Engineer: A helix-borne methionine sits amid this site on a bacterial MaoC-like dehydratase.

The target is: MSHCPAGPTSLTVGEIPVNRHFDPVTRHELALYCGASGDHNPIHVDIDFARAAGFPDVFAHGMFIMARLGVALNEVFPPSSVREFGVRFTAITQVGARITCQGRVTAIEIIDGEQRARLEMTARDQDGDIKFKGEAVVAFDPPGEQE

The starting 73-residue minibinder is: RKSALRLVSDFVSPAQARGLEPEVRINSKGTVIASYGDKSIELPARPAVRVLRDPSGKEYPVIPFVDPDDPRF

Predicted starting complex, target first:
Amino acid sequence: MSHCPAGPTSLTVGEIPVNRHFDPVTRHELALYCGASGDHNPIHVDIDFARAAGFPDVFAHGMFIMARLGVALNEVFPPSSVREFGVRFTAITQVGARITCQGRVTAIEIIDGEQRARLEMTARDQDGDIKFKGEAVVAFDPPGEQE
Amino acid sequence: RKSALRLVSDFVSPAQARGLEPEVRINSKGTVIASYGDKSIELPARPAVRVLRDPSGKEYPVIPFVDPDDPRF
């Protein structure tokens, strides 16, 4: 069995080390997320409420999709390596959307004696529509010199 | 009292529903900032992802961050 590595030992600007496809968003997931997060806004779980508010259906919590981007990031970069993580929610994610999360390296910097990569993060649905844009800053170290 | 995730969610979810584009940012120094327009909130929080499992073993990622003292993490 292969574990997710501790993190890349080498990165170049332009690479896309984060590239994760998720199964379609379901109402069941949103109900579970409602309970787990404490975000009980009925617009995410009560179809009658969503329709009265002018939407055709319930839609995902923005923080649910941010959590998916966080999972995608952490499958590649361990949680302890994350220095900054931020997103802007640019569109509602509908039930049934198949979200792909990507992170592209835009810069490699030394900050406070630590090698860090800046990533431009996106979540897109199956039609290519961007649901959120963001960025992350992660530490990454080369493995010890083994020679 | 409400958790940092609940407070941030209450701040951003209505803004998103109105077609605004809220922003949430967290850093390793233990702060989350959520904003849209000229409005913002800032709270203590740390990055974390909590995973719930259903009886079939399917995992559901649920929180990109937690209160610094959340006993569940």

Analyst: That is target Met63, touched by binder Leu5, Val8, Val12, Pro64 and Phe65. Nearby, binder residues 22 to 28 pair with a target strand. All structures and binding effects here are computed predictions, not laboratory measurements.

Engineer: Take that binder as the baseline. Is the V24S, S28M, F65I variant an improvement or a regression?

Analyst: A large predicted regression, with no reliable pose. In the baseline, the binder's strand residue Val24 rests against target Met66 and Phe89, while its loop residues Ser28 and Phe65 meet target Arg83 and Met63 respectively. Losing nonpolar surface may hurt, but the three changes can't be separated.

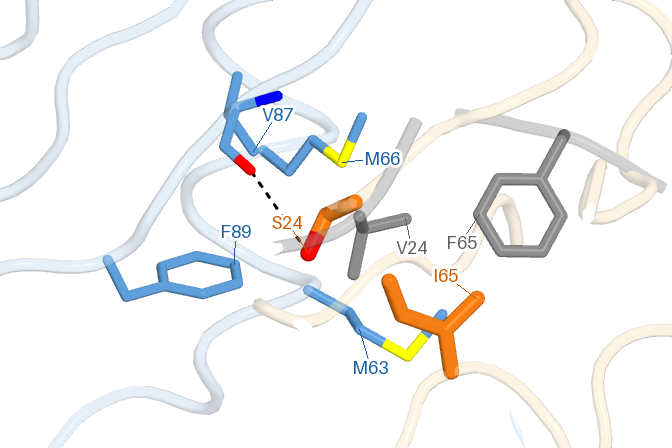
V24S and F65I, with old side chains gray, new ones orange, and target Met63, Met66 and Phe89 blue. Only one of the repeated predictions is pictured each time, with dashes for its possible hydrogen bonds; only those that persist from model to model count as bonds in the text.

Engineer: Do V8W, A17L and F65M bring stronger binding than the baseline's?

Analyst: No, predicted binding weakens greatly. On the binder helix, Trp8 adds target Phe89 and Leu17 engages target Phe55 and Phe59, while the binder's Met65 keeps target Met63. But binder Arg6 and Ser9 leave target Gly38 and Asp39, suggesting that added bulk shifts the helix.

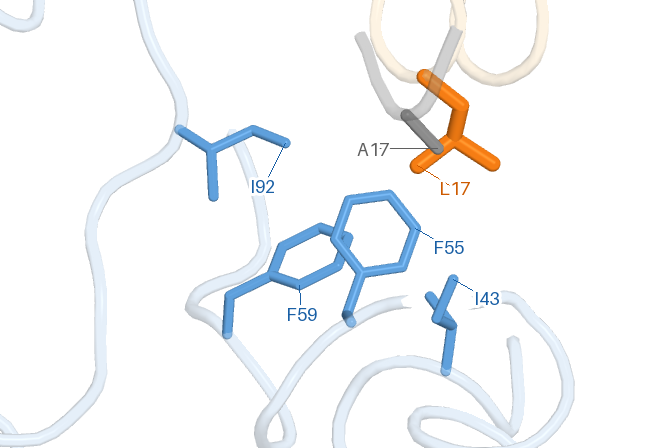
A17L with target Ile43, Phe55, Phe59 and Ile92.

Engineer: Is P22F with V24T and S28E an upgrade?

Analyst: More of a sidegrade, as modelled. The backbone pairing survives, binder Phe22 and Thr24 reach target Met63, and binder Glu28 forms a salt bridge with target Arg116. Binder Val8 and Val12 lose their packing, however, perhaps cancelling the gains.

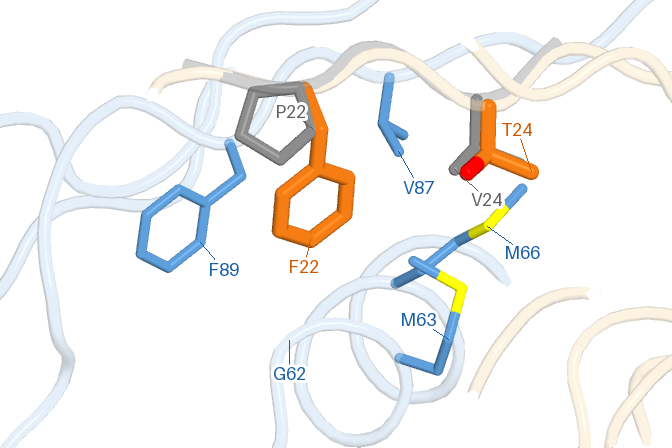
V24T and P22F with target Met63, Met66, Val87 and Phe89.

Engineer: Do V8Y, Q16L and P61Q make an improvement or a regression?

Analyst: A severe computed regression, without a dependable pose. Binder Gln16, on the helix, normally hydrogen-bonds to the backbone of target Gly62 and Ala91, which leucine's side chain cannot do. That may matter, though the changes also replace side chains touching target Met63, Arg68 and Val71.

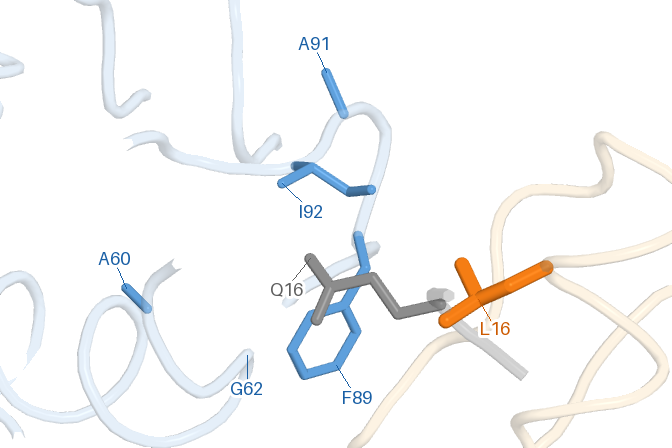
Q16L with target Gly62, Ala91 and Ile92.

Engineer: Does combining S3H, L5I and S28E strengthen binding?

Analyst: No, expected binding matches the baseline. Binder position 3 has no lasting contact either way, and Ile5 keeps target Ser37 but loses Met63. Binder Glu28 again pairs with target Arg116 but lies near target Asp112, whose like charge may offset the attraction.

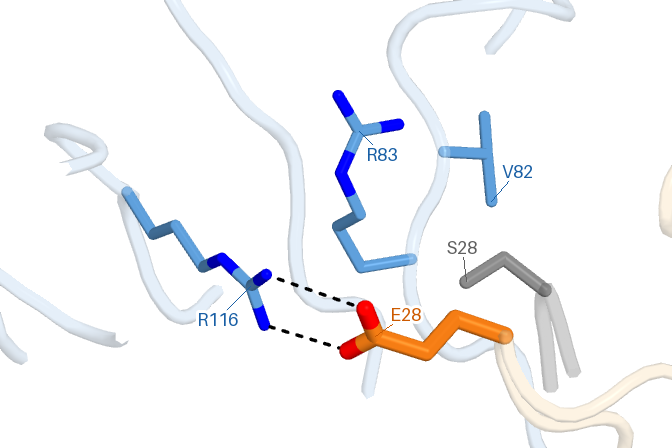
S28E with target Val82, Arg83 and Arg116.

Engineer: Are V8M, A17T and Y60A an upgrade?

Analyst: No, a predicted downgrade. Binder Thr17 gains target Ile43 and Phe59, but binder Met8 lets go of target Met63, and removing the binder's Tyr60 ring gives up target Glu29 and Leu32. The losses plausibly outweigh the gain.

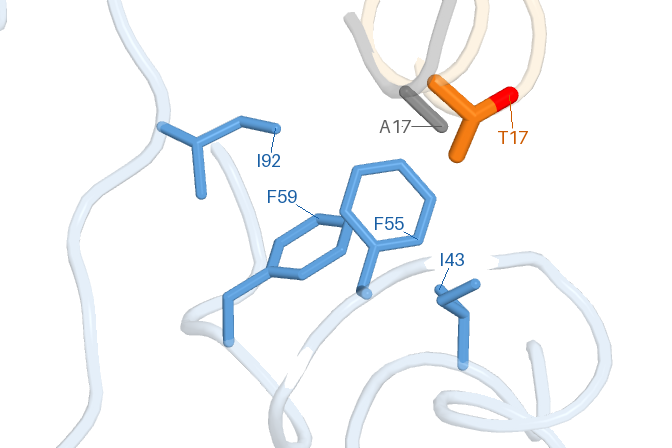
A17T with target Ile43, Phe55 and Phe59.

Engineer: Is L5T, A17W, P61M an improvement or a regression?

Analyst: A major regression in the prediction, which cannot place the binder with confidence. Threonine offers less nonpolar surface where binder Leu5 met target Met63, and tryptophan may crowd target Ile43, Phe55 and Phe59. Replacing the binder's rigid Pro61 could also contribute.

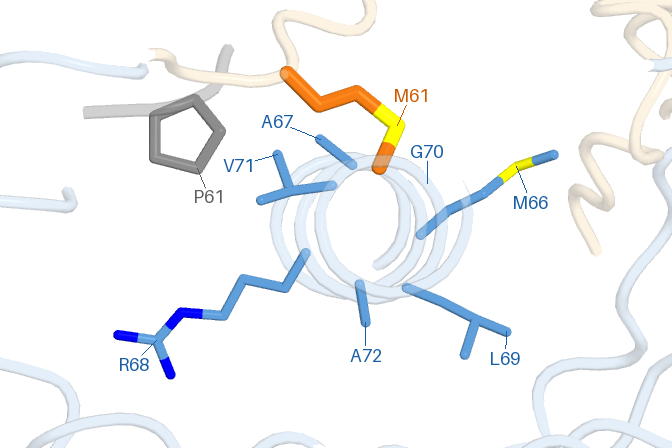
P61M laid onto the baseline pose, with target Arg68 and Val71.

Engineer: Do A17L, R25K and I26T give stronger binding?

Analyst: No, modelled binding weakens sharply and the pose is uncertain. On the baseline's pairing strand, Arg25 forms a salt bridge with target Glu135 and Ile26 lies against target Phe85. Lysine keeps the charge with less reach, and threonine is more polar. Binder Leu17 appears in both this and an earlier poor variant, but never alone.

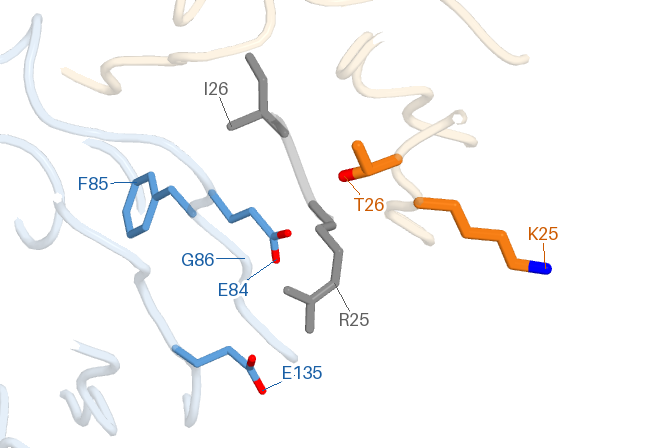
R25K and I26T laid onto the baseline pose, with target Phe85 and Glu135.

Engineer: Is P64I an upgrade?

Analyst: No, a computed sidegrade. The binder's loop proline touches target Met63, Met66 and Ala67, whereas isoleucine holds none steadily. Binder Phe65 picks up target Met66, but other contacts vanish too, so the contacts don't explain the tie well.

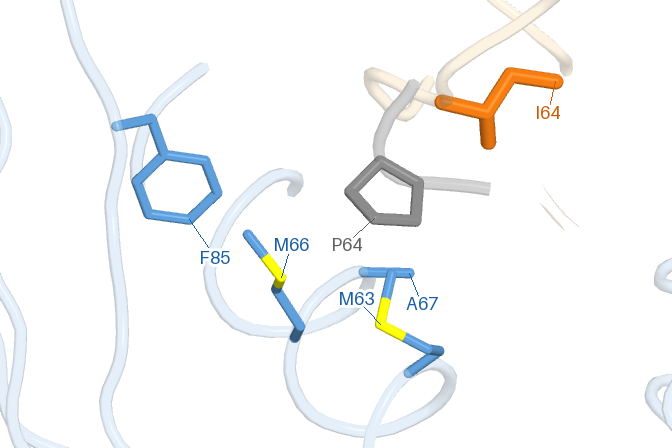
P64I with target Met63, Met66 and Ala67.

Engineer: Is S9A an improvement or a regression?

Analyst: Neither; it is predicted to perform on par. Alanine sits against target Asp39 as serine does, so the hydroxyl seems dispensable at this helix position.

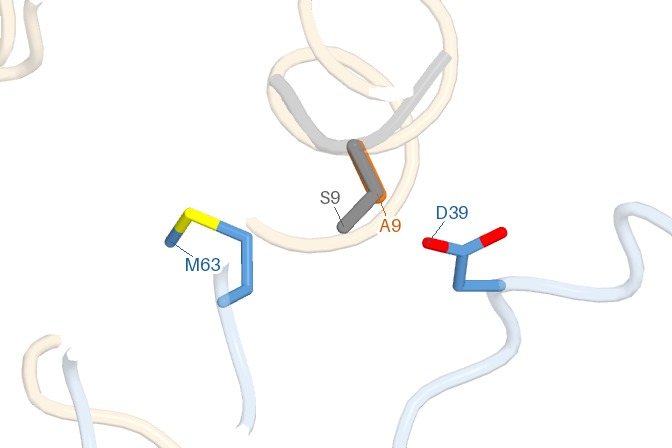
S9A with target Asp39 and Met63.

Engineer: Does stronger binding follow from V12W, L52F and P64F?

Analyst: No, predicted binding falls steeply, leaving no trustworthy pose. In the baseline, binder Val12 and Pro64 both adjoin target Met63, and binder Leu52 meets target Ala36. Three aromatic replacements probably demand more room than these surfaces offer.

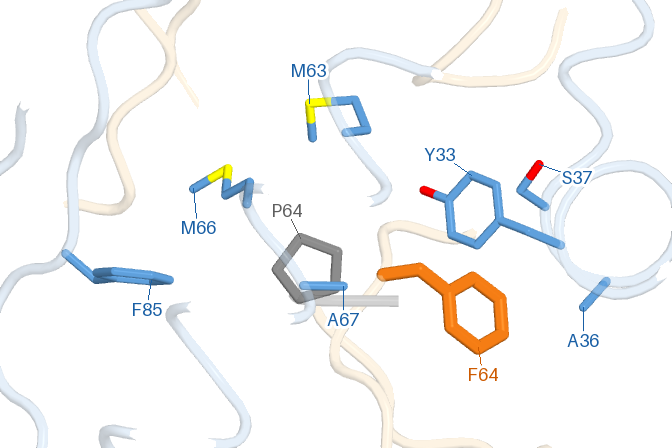
P64F with target Tyr33, Met63, Met66 and Ala67.

Engineer: Is I26F with S28D and V62E an upgrade?

Analyst: A sidegrade, by the prediction. Binder Phe26 preserves the backbone bond and packing with target Phe85. Binder Asp28 only grazes target Arg83, and binder Glu62 loses target Tyr33 and Ala36, suggesting those contacts are not essential.

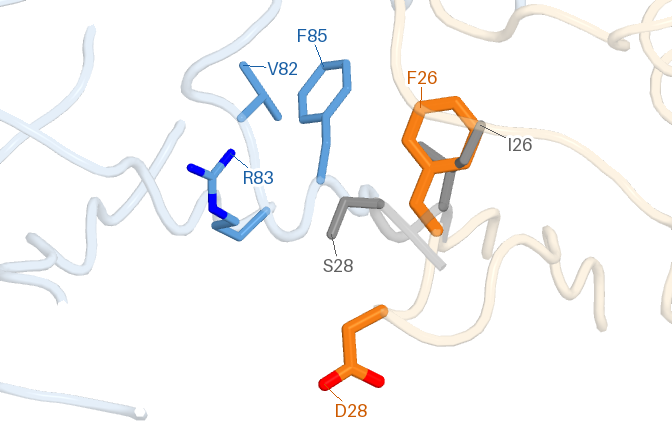
I26F and S28D with target Arg83 and Phe85.

Engineer: Is R6Q an improvement or a regression?

Analyst: A predicted improvement, and it becomes the baseline. Glutamine keeps this helix position against target Gly38 while shedding a positive charge. Elsewhere, binder Asp10 no longer lies close to target Asp39, and binder Ile26 gains target Met66. The benefit may be indirect, through less repulsion between acids and better seating.

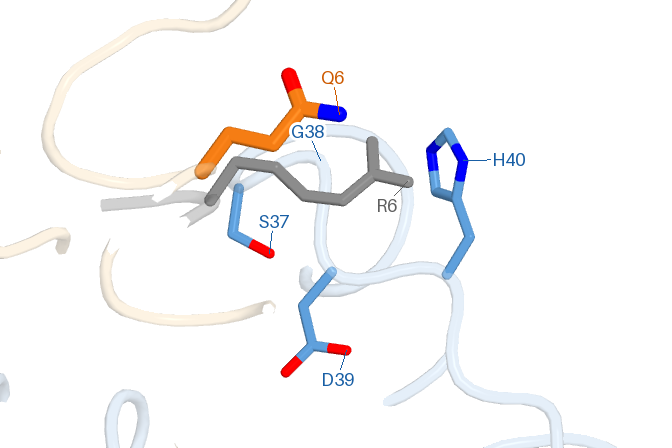
R6Q with target Gly38, Asp39 and His40.

Engineer: Do A17I, E21D and I63A bring stronger binding than that baseline's?

Analyst: Yes, much stronger modelled binding, and all three carry forward. Binder Ala17 only skims the target's nonpolar patch, whereas Ile17 settles against target Ile43 and Phe59. The binder's shorter Asp21 loses target Phe89, and its Ala63 gives up most contact with target Met66 and Ala67. Binder Gln16, Pro47 and Val49 also gain contacts. Filling the patch is an appealing explanation, but no variant isolates it.

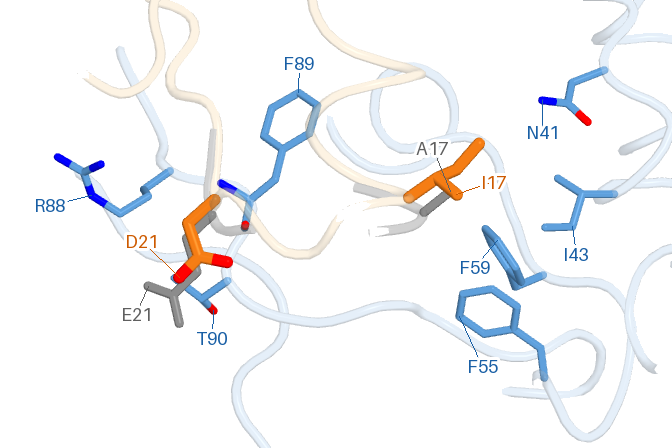
E21D and A17I with target Ile43, Phe59, Arg88 and Thr90.

Engineer: Is V12M an upgrade?

Analyst: No, a computed downgrade. Binder Val12 touches both target Met63 and Phe89, while methionine keeps only Phe89. Along the helix, binder Ser13 loses its hydrogen bond to target Asp39 and binder Ile17 loses target Phe59. The longer side chain seems to unseat its neighbours.

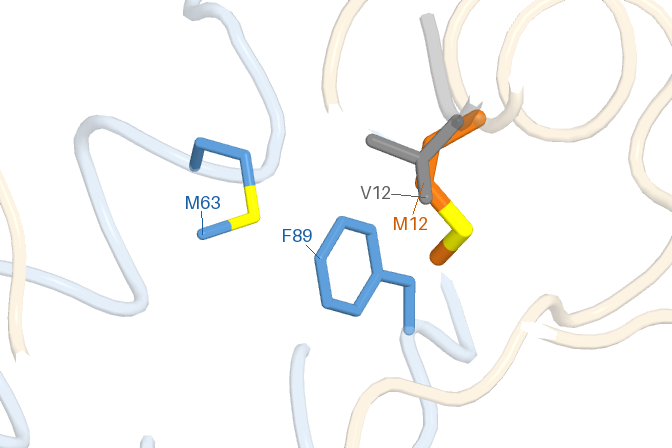
V12M with target Met63 and Phe89.

Engineer: Is P47W an improvement or a regression?

Analyst: Neither; expected binding is on par, so proline stays. In this binder loop, proline touches only target Val82. Tryptophan adds target Gly70, Leu73, Pro79 and Phe85, and hydrogen-bonds to Asn74. The contacts don't explain why this broader footprint brings no gain.

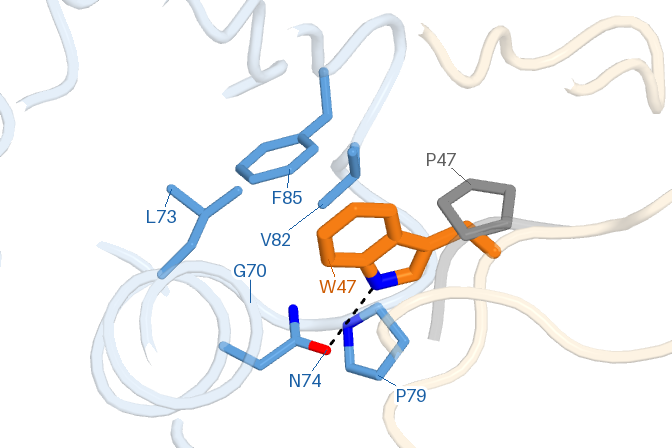
P47W with target Leu73, Asn74, Pro79, Val82 and Phe85.

Engineer: Do V24W, S28W and Y60W strengthen binding?

Analyst: No, predicted binding is far weaker, with no convincing pose. Binder Val24 and Ser28 make backbone bonds to target Val87 and Arg83, and binder Tyr60 touches target Leu32. Bulky rings could keep the paired strands apart.

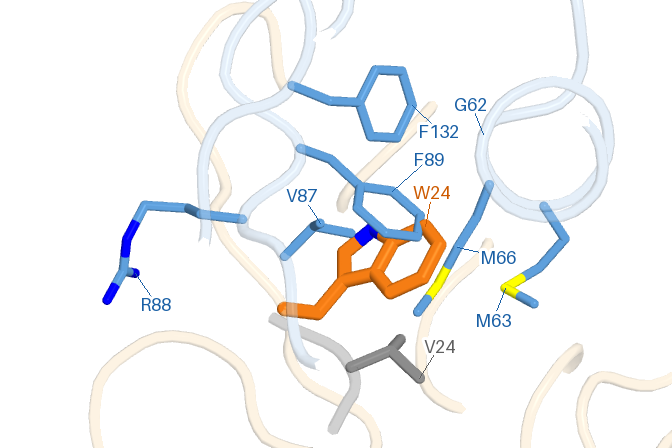
V24W with target Met66, Val87, Phe89 and Phe132.

Engineer: Are D21E, V51Y and A63S an upgrade?

Analyst: Yes, a predicted upgrade, and the new baseline. Back at glutamate, binder position 21 regains target Phe89 and forms a salt bridge with target Arg88, plausibly through its longer reach. The binder's strand residues Tyr51 and Ser63 merely brush target Val71 and Ala67. However, binder Val49 gains a backbone bond to target Asn74 and binder Pro64 gains target Met63, so the credit remains uncertain.

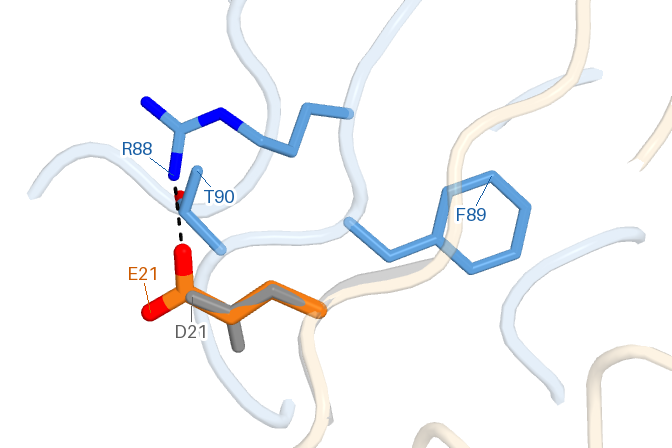
D21E with target Arg88, Phe89 and Thr90.

Engineer: Is E21L, V24W, S63Y an improvement or a regression?

Analyst: A large modelled regression, and no pose is reliable. Leucine cannot keep the salt bridge to target Arg88, and tyrosine adds bulk beside target Ala67. Tryptophan again replaces binder Val24, hinting that space by target Met66 and Phe89 is limited.

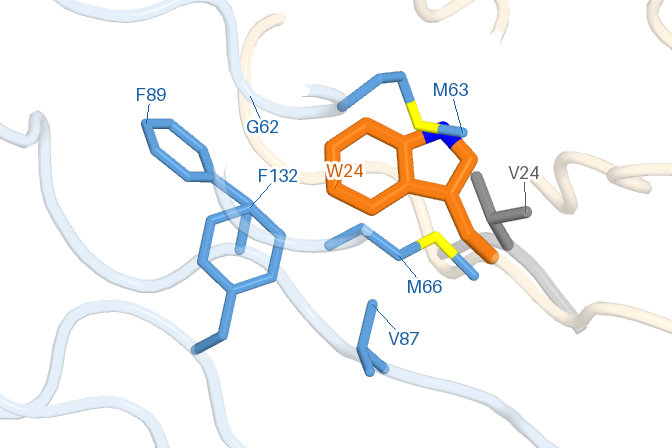
V24W with target Met63, Met66, Val87 and Phe89.

Engineer: Which design is best overall?

Analyst: The one carrying R6Q, A17I, V51Y and I63S, with Glu21 restored. It is predicted to bind far better than the start.

Its sequence is: RKSALQLVSDFVSPAQIRGLEPEVRINSKGTVIASYGDKSIELPARPAVRYLRDPSGKEYPVSPFVDPDDPRF

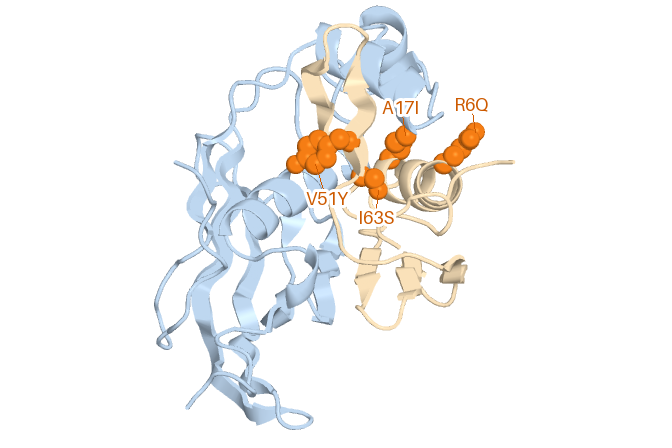
The final complex, with the target pale blue, the binder pale orange, and side chains differing from the start as orange spheres.

Engineer: What does this target want from a binder?

Analyst: The predictions favor backbone pairing from binder residues 22 to 28 along target Arg83 to Phe89, beside compact nonpolar side chains. Binder Leu5, Val8, Val12 and Val24 cover the surface formed by target Met63, Met66 and Phe89, and binder Ile17 covers target Ile43, Phe55 and Phe59.

Among polar residues, the favored binder has neutral Gln6, Gln16 bonding to the target backbone, and Glu21 and Arg25 facing target Arg88 and Glu135. Binder positions 9, 28, 47 and 64 tolerate some substitutions without predicted gain.

The predictions discourage lengthening binder Val12 and, more tentatively because those changes come in groups, large aromatics at binder positions 8, 17 and 24. Extra contacts appear to count for little if they displace the packing already there.